Q: What surface of the target does the binder cover?

A: An acidic helix face and the neighboring loop and strand of a phage tail terminator family protein from Paenibacillus. All structures and mutation effects here are computed, not measured.

Q: These are the starting sequences.

Target: MSIAVNDVLDGVMDALASQYPGVTLVAGDAGEEHPRPLFAVRLVSVKHNREMGRRYRFSHEFNIQYAAAVPTYRGLHDVADQLYSTLQHITADGGLIRGSGMRHEIIDGILHFFIQFNFHVLSVVTPETKMQAAEREVRPK

Binder: HYSPATQRRIRDLETQIETVKALKLELYRMLRKVKRAGDESSAAKMTIATLETTIQILIALYNELRRQLKEAEA

A model of the two together, with the target as the first chain:
């Protein structure tokens, strides 16, 4: 069982949609064309780091932006506190992935929440390809 | 704590709220799937616009139901 990048993104989007049903949710950056309050989810980077043998660490870094209808520092910090709890785990392809590396900043009245979802996979060496197929080593819990 | 009539209204609102939340979640999942297909046809663009509009209607309905629930619990 392998988890694709879009499965991780879907897990983040589903967690936010479930916790914040009254907030508009988009993939990408917070823009003025979307009604507020708004969550915008941006996948910043994906890294595949080989550790030892056929073991890889897949790292997925997100910037989650929250644009309030009426922004206040207290309100934005309150949302950040909720996100530290809400995103402790997400479900991707039926498995739990733990959130890590969490921090937040408030920039120009927009909350920016940063988080990583990382897991290990075992690859199968395929002699004729330069692509690696992930095995079912996923760390959901 | 609440009269039987008030309890029925609260239960009905809670059921409607959960229904709206579940439907909105499924529409977001459909929207992501359709966008990822990359189909730029007029039909696909109309489908995306319809999903986005319907999601906004459900968000508004959710917020109104939450307002009514808060009133019923006051």
């Amino acid at each position: 069982m392998s988890i694709a990048v879009n499965d991780v993104l879907d897990g983040v989007m589903d967690a936010l949609a479930s916790q914040y049903p009254g907030v508009t949710l988009v993939a990408g950056d917070a823009g003025e064309e979307h009604p507020r309050p708004l969550f915008a989810v941006r996948l910043v980077s994906v890294k595949h780091n080989r550790e030892m043998g056929r073991r890889y660490r897949f790292s997925h870094e997100f910037n989650i932006q929250y644009a309030a209808a009426v922004p206040t520092y207290r309100g934005l910090h309150d949302v950040a506190d909720q996100l530290y709890s809400t995103l402790q785990h997400i479900t991707a392809d039926g498995g739990l992935i733990r959130g890590s590396g969490m921090r937040h900043e408030i920039i120009d009245g927009i909350l920016h929440f940063f988080i990583q979802f990382n897991f290990h996979v075992l690859s199968v060496v395929t002699p004729e390809t330069k692509m690696q197929a992930a095995e079912r080593e996923v760390r959901p819990k | 704590h609440y009269s039987p009539a008030t309890q029925r209204r609260i239960r009905d609102l809670e059921t409607q709220i959960e229904t709206v939340k579940a439907l909105k979640l499924e529409l977001y999942r459909m929207l992501r799937k359709v966008k990822r297909a990359g189909d730029e046809s007029s039909a696909a663009k109309m489908t995306i616009a319809t999903l986005e509009t319907t999601i906004q209607i459900l968000i508004a309905l959710y917020n109104e139901l939450r307002r009514q629930l808060k009133e019923a619990e006051a």

How do they meet?

A: The binder's first helix lies along the target's helix, with three arginines facing target Asp10 and Asp14. Both binder helices touch the loop at target Pro21 and Gly22, and the strand at target Thr24 and Leu25. Every mutation is in the binder, and each candidate is compared with the reference, the best design so far.

Q: What does tyrosine 28 to arginine do?

A: It ranks far worse. In the first helix, Tyr28 packs against target Ala17 and Leu25 and hydrogen-bonds to the latter's backbone. Arginine keeps only Ala17, and binder Arg29 loses its salt bridge to target Asp14. A long, charged side chain may disturb its neighbors here.

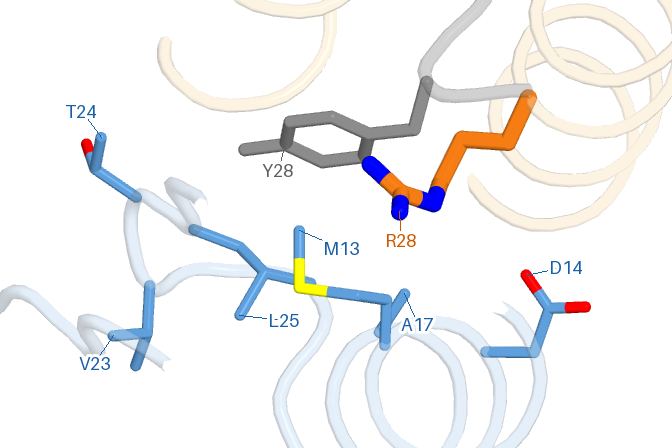
Tyrosine 28 to arginine near target Ala17 and Leu25, with the old side chain gray, the new one orange and target residues blue. Only one of the repeated predictions is pictured each time, with dashes for its possible hydrogen bonds; a bond that most other predictions lack is treated as absent in the text.

Q: And the binder's leucine 25 to arginine?

A: This is computed to be strongly unfavorable. The first-helix leucine rests against target Asp14. Arginine forms no salt bridge there and only grazes target Ala17 and Ser18, so a nearby acid does not guarantee a charge pair.

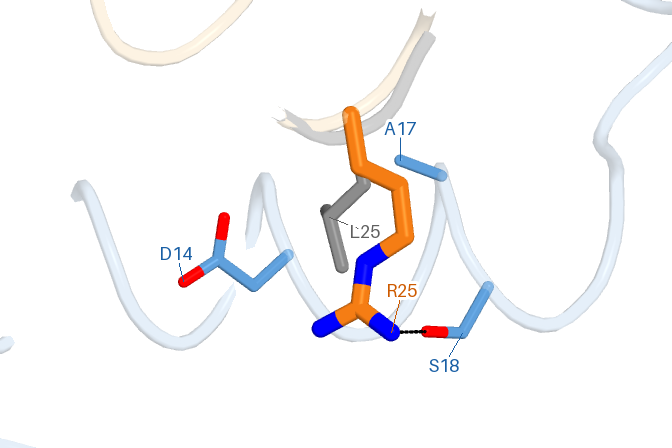
Leucine 25 to arginine beside target Asp14, Ala17 and Ser18.

Q: What about lysine 24 to isoleucine, lysine 35 to glutamate and threonine 54 to leucine?

A: The candidate is a much poorer predicted binder, with no reliable placement on the target. Of the original residues, only Lys24, in the first helix, has a steady contact, against target Pro21. No single mutation can be blamed.

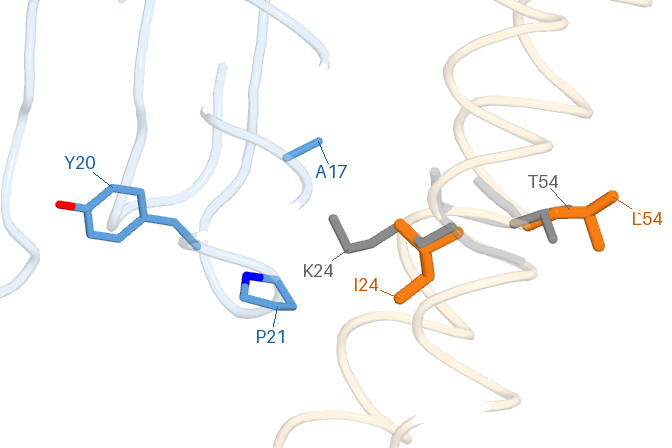
Lysine 24 to isoleucine and threonine 54 to leucine, overlaid on the reference pose, with target Tyr20 and Pro21.

Q: Suppose tyrosine 28 to arginine comes with glutamine 56 to leucine and tyrosine 62 to phenylalanine?

A: That ranks far worse. Arg28 only brushes the target, and binder Arg29 again loses its salt bridge. In the second helix, Leu56 trades a hydrogen bond to target Thr24 for packing on target Pro35, while Phe62 keeps the loop contacts. Arg28 is a plausible cause, given its result alone.

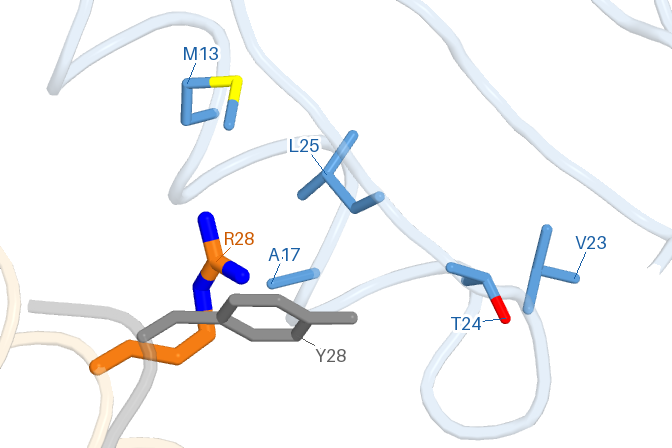
Tyrosine 28 to arginine near target Met13, Ala17 and Leu25.

Q: How does tyrosine 62 to valine fare?

A: It is expected to hurt. The tyrosine ring covers target Pro21 and Gly22, whereas valine reaches only the proline. Glycine leaves the backbone exposed, and a broad ring probably covers it better than a short branch.

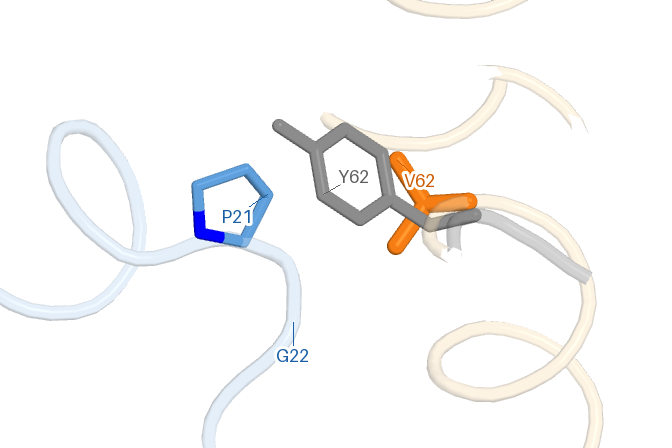
Tyrosine 62 to valine at target Pro21 and Gly22.

Q: What happens with arginine 32 to leucine, arginine 36 to lysine and glutamine 56 to glutamate?

A: The ranking is far worse, and the pose becomes uncertain. In the reference, Arg32 pairs with target Asp10 and Asp14, and Arg36 pairs with Asp10 and hydrogen-bonds to target Asn6. Removing a positive charge and adding a negative one probably suits this acidic site poorly.

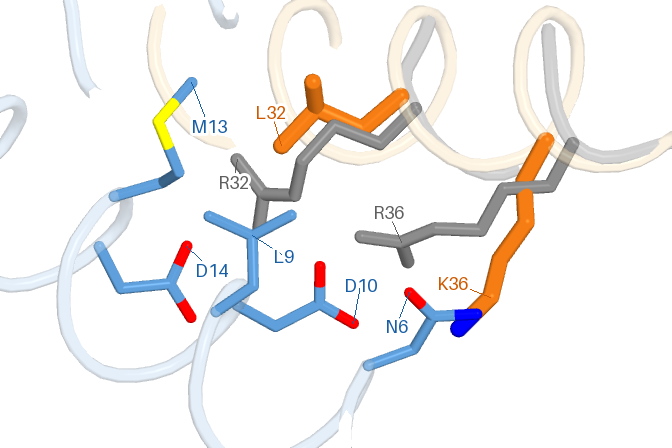
Arginine 32 to leucine and arginine 36 to lysine, overlaid on the reference pose near target Asn6, Asp10 and Asp14.

Q: And tyrosine 28 to serine?

A: It ranks better and becomes the reference. Serine gives up the tyrosine's packing and hydrogen bond and makes no steady contact. Binder Asn63 gains packing on target Gly22, but the contacts do not really explain the improvement.

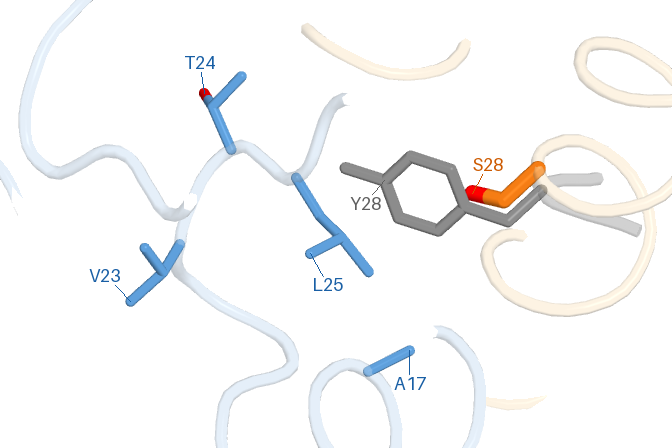
Tyrosine 28 to serine near target Ala17 and Leu25.

Q: With Ser28 in place, what about lysine 24 to arginine, isoleucine 59 to leucine and tyrosine 62 to phenylalanine?

A: Together they are computed to be very unfavorable. Arg24 gains hydrogen bonds to the backbone of target Tyr20, Pro21 and Val23, and Phe62 keeps its contacts. However, Leu59 in the second helix shifts from target Thr24 toward Val23, and binder Gln56 and Asn63 lose their hydrogen bonds. Those losses may outweigh the gains.

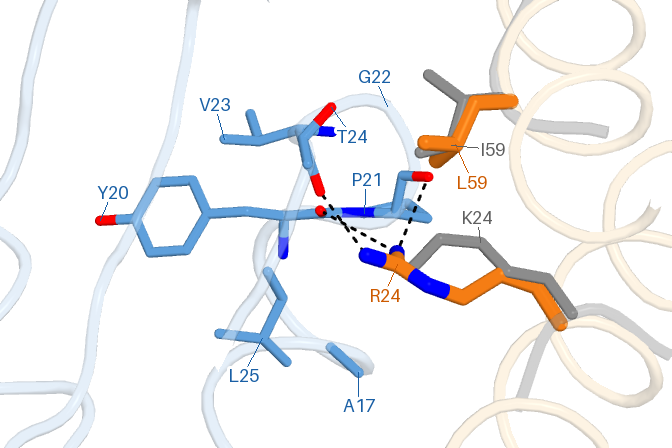
Lysine 24 to arginine and isoleucine 59 to leucine along target Tyr20 through Leu25.

Q: Lysine 21 to tyrosine, arginine 29 to alanine and arginine 36 to asparagine?

A: A much poorer predicted binder results, without a dependable pose. These first-helix mutations replace the lysine against target Pro21 and remove the partners of target Asp14 and Asp10. The lost charge pairs are a likely, though unisolated, cause.

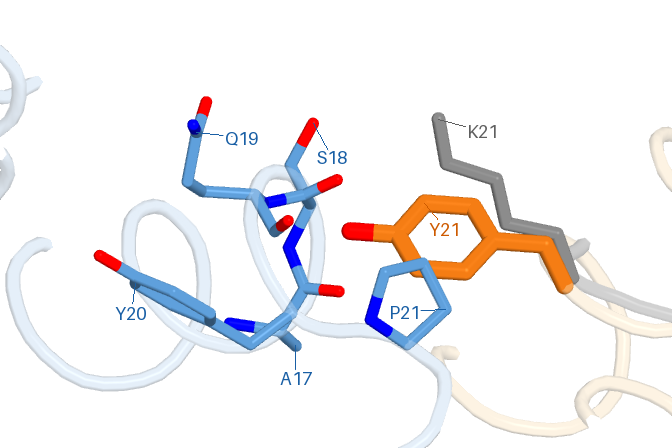
Lysine 21 to tyrosine, overlaid on the reference pose near target Ser18 and Pro21.

Q: How about lysine 24 to glutamine, isoleucine 59 to leucine and tyrosine 62 to isoleucine?

A: This candidate ranks far worse and has no trustworthy placement. All three original residues pack around target Pro21 and Gly22, so reshaping them together may spoil the fit to that loop.

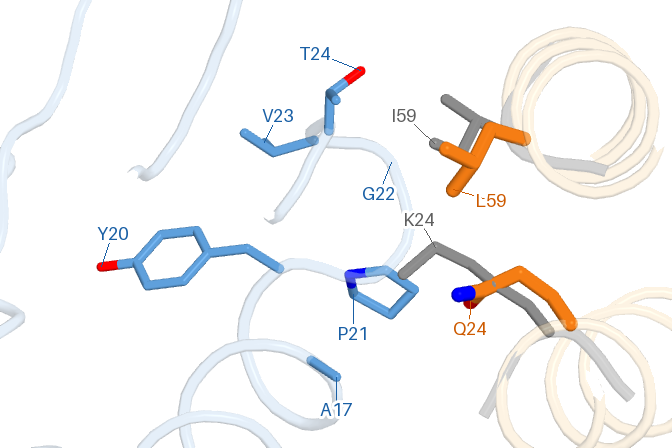
Isoleucine 59 to leucine and lysine 24 to glutamine, overlaid on the reference pose around target Pro21 and Gly22.

Q: What does arginine 32 to glutamine do alone?

A: It is expected to hurt greatly, and the pose is left in doubt. Arg32 bridges target Asp10 and Asp14 while lying against target Met13. Glutamine is shorter and neutral, which suggests that this position needs charge and reach.

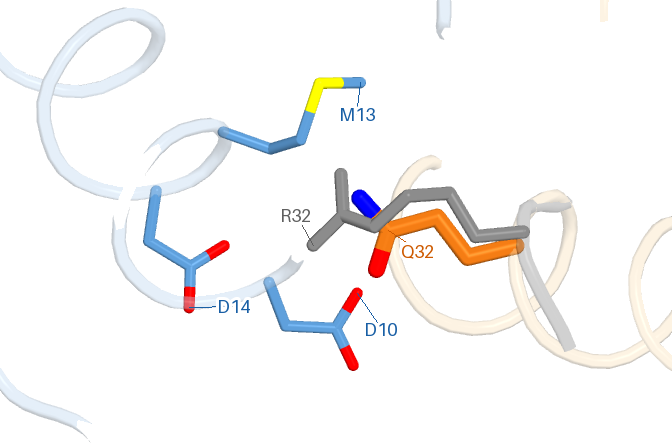
Arginine 32 to glutamine, overlaid on the reference pose by target Asp10, Met13 and Asp14.

Q: And tyrosine 62 to valine, now alongside Ser28?

A: Here it ranks far worse. Valine again keeps target Pro21 and loses Gly22, and this time the binder shifts. With Tyr28 gone, the remaining ring may matter more.

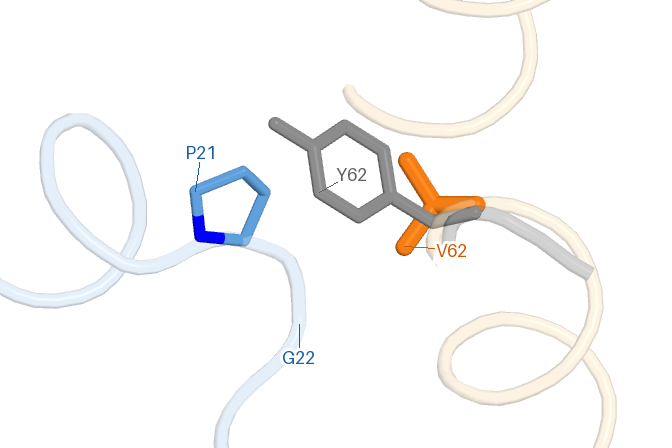
Tyrosine 62 to valine beside target Pro21 and Gly22.

Q: What of the binder's leucine 25 to glutamine, arginine 32 to tyrosine and arginine 36 to glutamine?

A: The combination is computed to be highly unfavorable, and no clear pose emerges. Both salt-bridge partners of target Asp10 disappear, along with the leucine against target Asp14. Neutral polar groups probably cannot stand in for those charges.

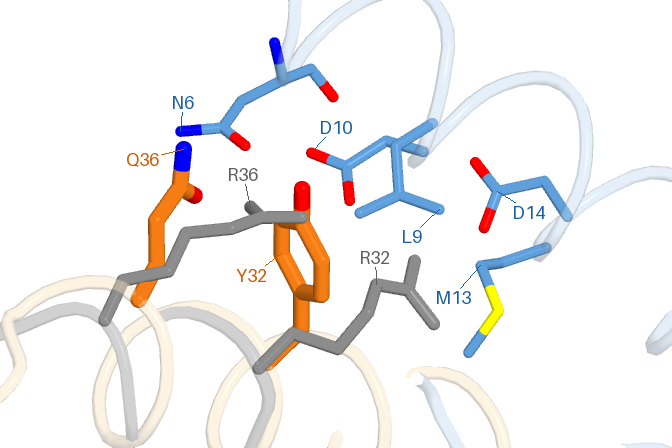
Arginine 32 to tyrosine and arginine 36 to glutamine, overlaid on the reference pose near target Asn6, Asp10 and Asp14.

Q: Lysine 24 to glutamate, arginine 29 to tryptophan and tyrosine 62 to alanine?

A: These rank far worse, with the binder's position unresolved. They reverse a charge beside target Pro21, remove a partner of target Asp14 and strip the ring from the loop. Any could contribute.

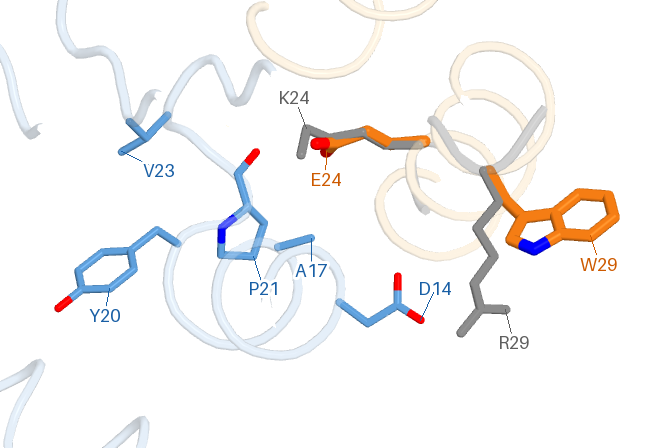
Arginine 29 to tryptophan and lysine 24 to glutamate, overlaid on the reference pose near target Asp14 and Pro21.

Q: How does arginine 29 to methionine compare?

A: It makes a much poorer predicted binder. Methionine is long but uncharged, and the salt bridge to target Asp14 gives way to no steady contact. Binder Arg32 also loses target Met13, and Arg36 its hydrogen bond to target Asn6, so the bridge may help seat the whole helix.

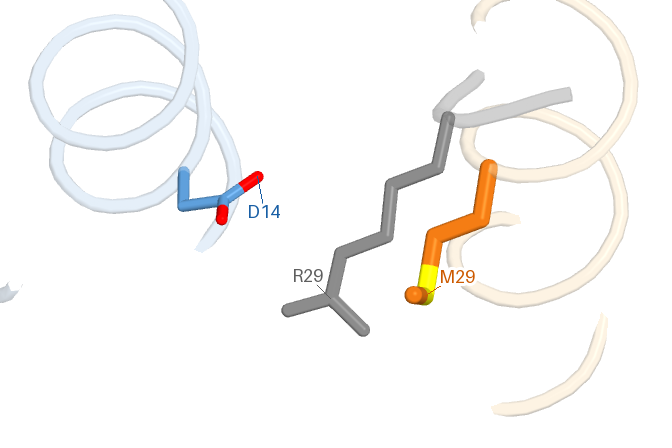
Arginine 29 to methionine opposite target Asp14.

Q: And lysine 21 to leucine?

A: It is expected to hurt considerably. Leucine packs against target Pro21 just as lysine does, so the contacts offer no explanation. Losing a positive charge near an acidic surface is one possibility.

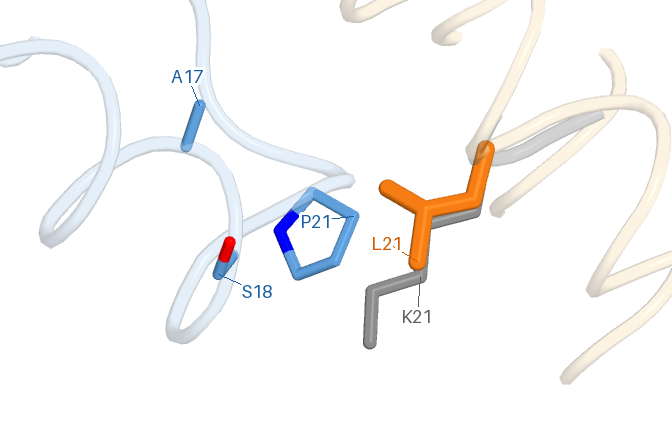
Lysine 21 to leucine near target Ala17, Ser18 and Pro21.

Q: What about lysine 21 to proline, glutamine 56 to methionine and asparagine 63 to serine?

A: The candidate ranks far worse. The new proline still touches target Pro21 but may strain the first helix. In the second, Met56 loses the hydrogen bond to target Thr24, and the shorter Ser63 loses the one to the backbone of target Gly22.

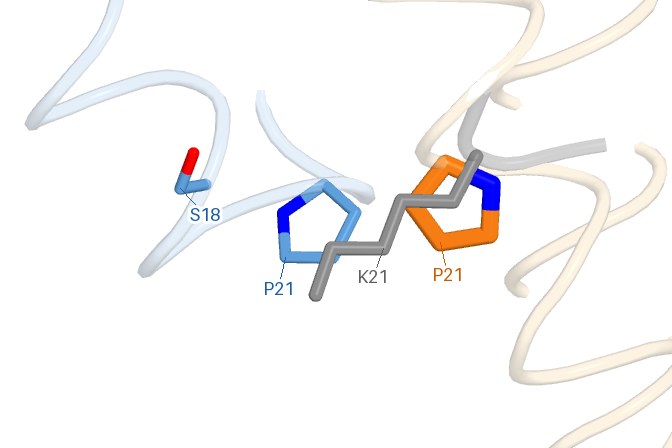
Lysine 21 to proline near target Ser18 and Pro21.

Q: And lysine 24 to isoleucine, serine 28 to tyrosine and glutamate 73 to lysine?

A: This is a better predicted binder and becomes the reference. Ile24 packs on target Pro21, a plausible nonpolar match. Tyr28 regains target Ala17 and Leu25, backbone hydrogen bond included, though binder Ile59 loses target Thr24. Lys73, at the end of the second helix, has no steady contact. Credit cannot be divided among the three.

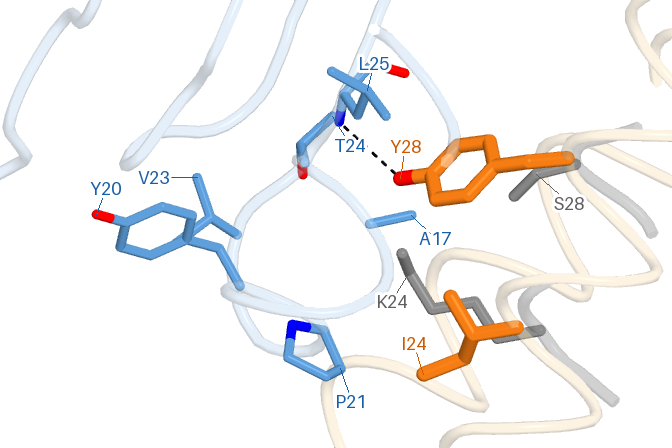
Lysine 24 to isoleucine and serine 28 to tyrosine near target Ala17, Pro21 and Leu25.

Q: Which design is best overall?

A: That last candidate: HYSPATQRRIRDLETQIETVKALILELYRMLRKVKRAGDESSAAKMTIATLETTIQILIALYNELRRQLKEAKA

It ranks far better than the start and has a confidently predicted interface. With Tyr28 restored, it differs only by Ile24 and Lys73. Since Ile24 also appears in a much poorer candidate, its value may depend on the accompanying mutations.

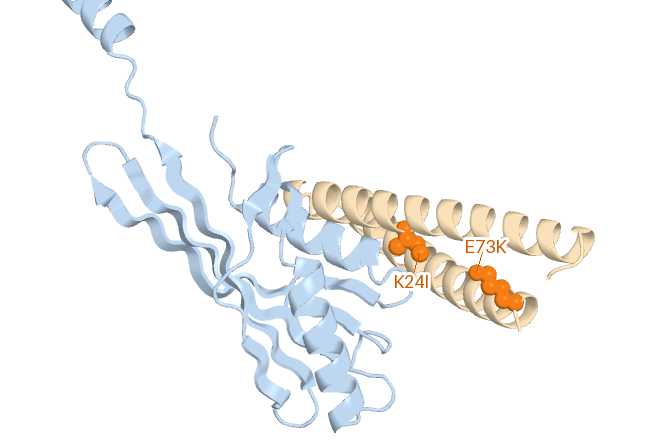
The final complex, with the target pale blue, the binder pale orange and side chains that differ from the start as orange spheres.

Q: What does this target want from a binder?

A: The predictions favor arginines at binder positions 29 and 32, facing target Asp14 and Asp10, supported by Arg36, which changes only in combinations. At the target's loop they favor a ring at binder position 62 and lysine at 21, and the best design adds isoleucine at 24. That design also keeps binder Leu25 and Ile59 for packing, and Gln56 and Asn63 for hydrogen bonds to target Thr24 and Gly22. Binder position 28 can take tyrosine or serine.

The predictions disfavor neutral replacements for the arginines, valine at 62, leucine at 21, and arginine at 25 or 28. Positive charge appears useful where it can pair with the target's acids, but adding it just anywhere on the interface is not expected to help.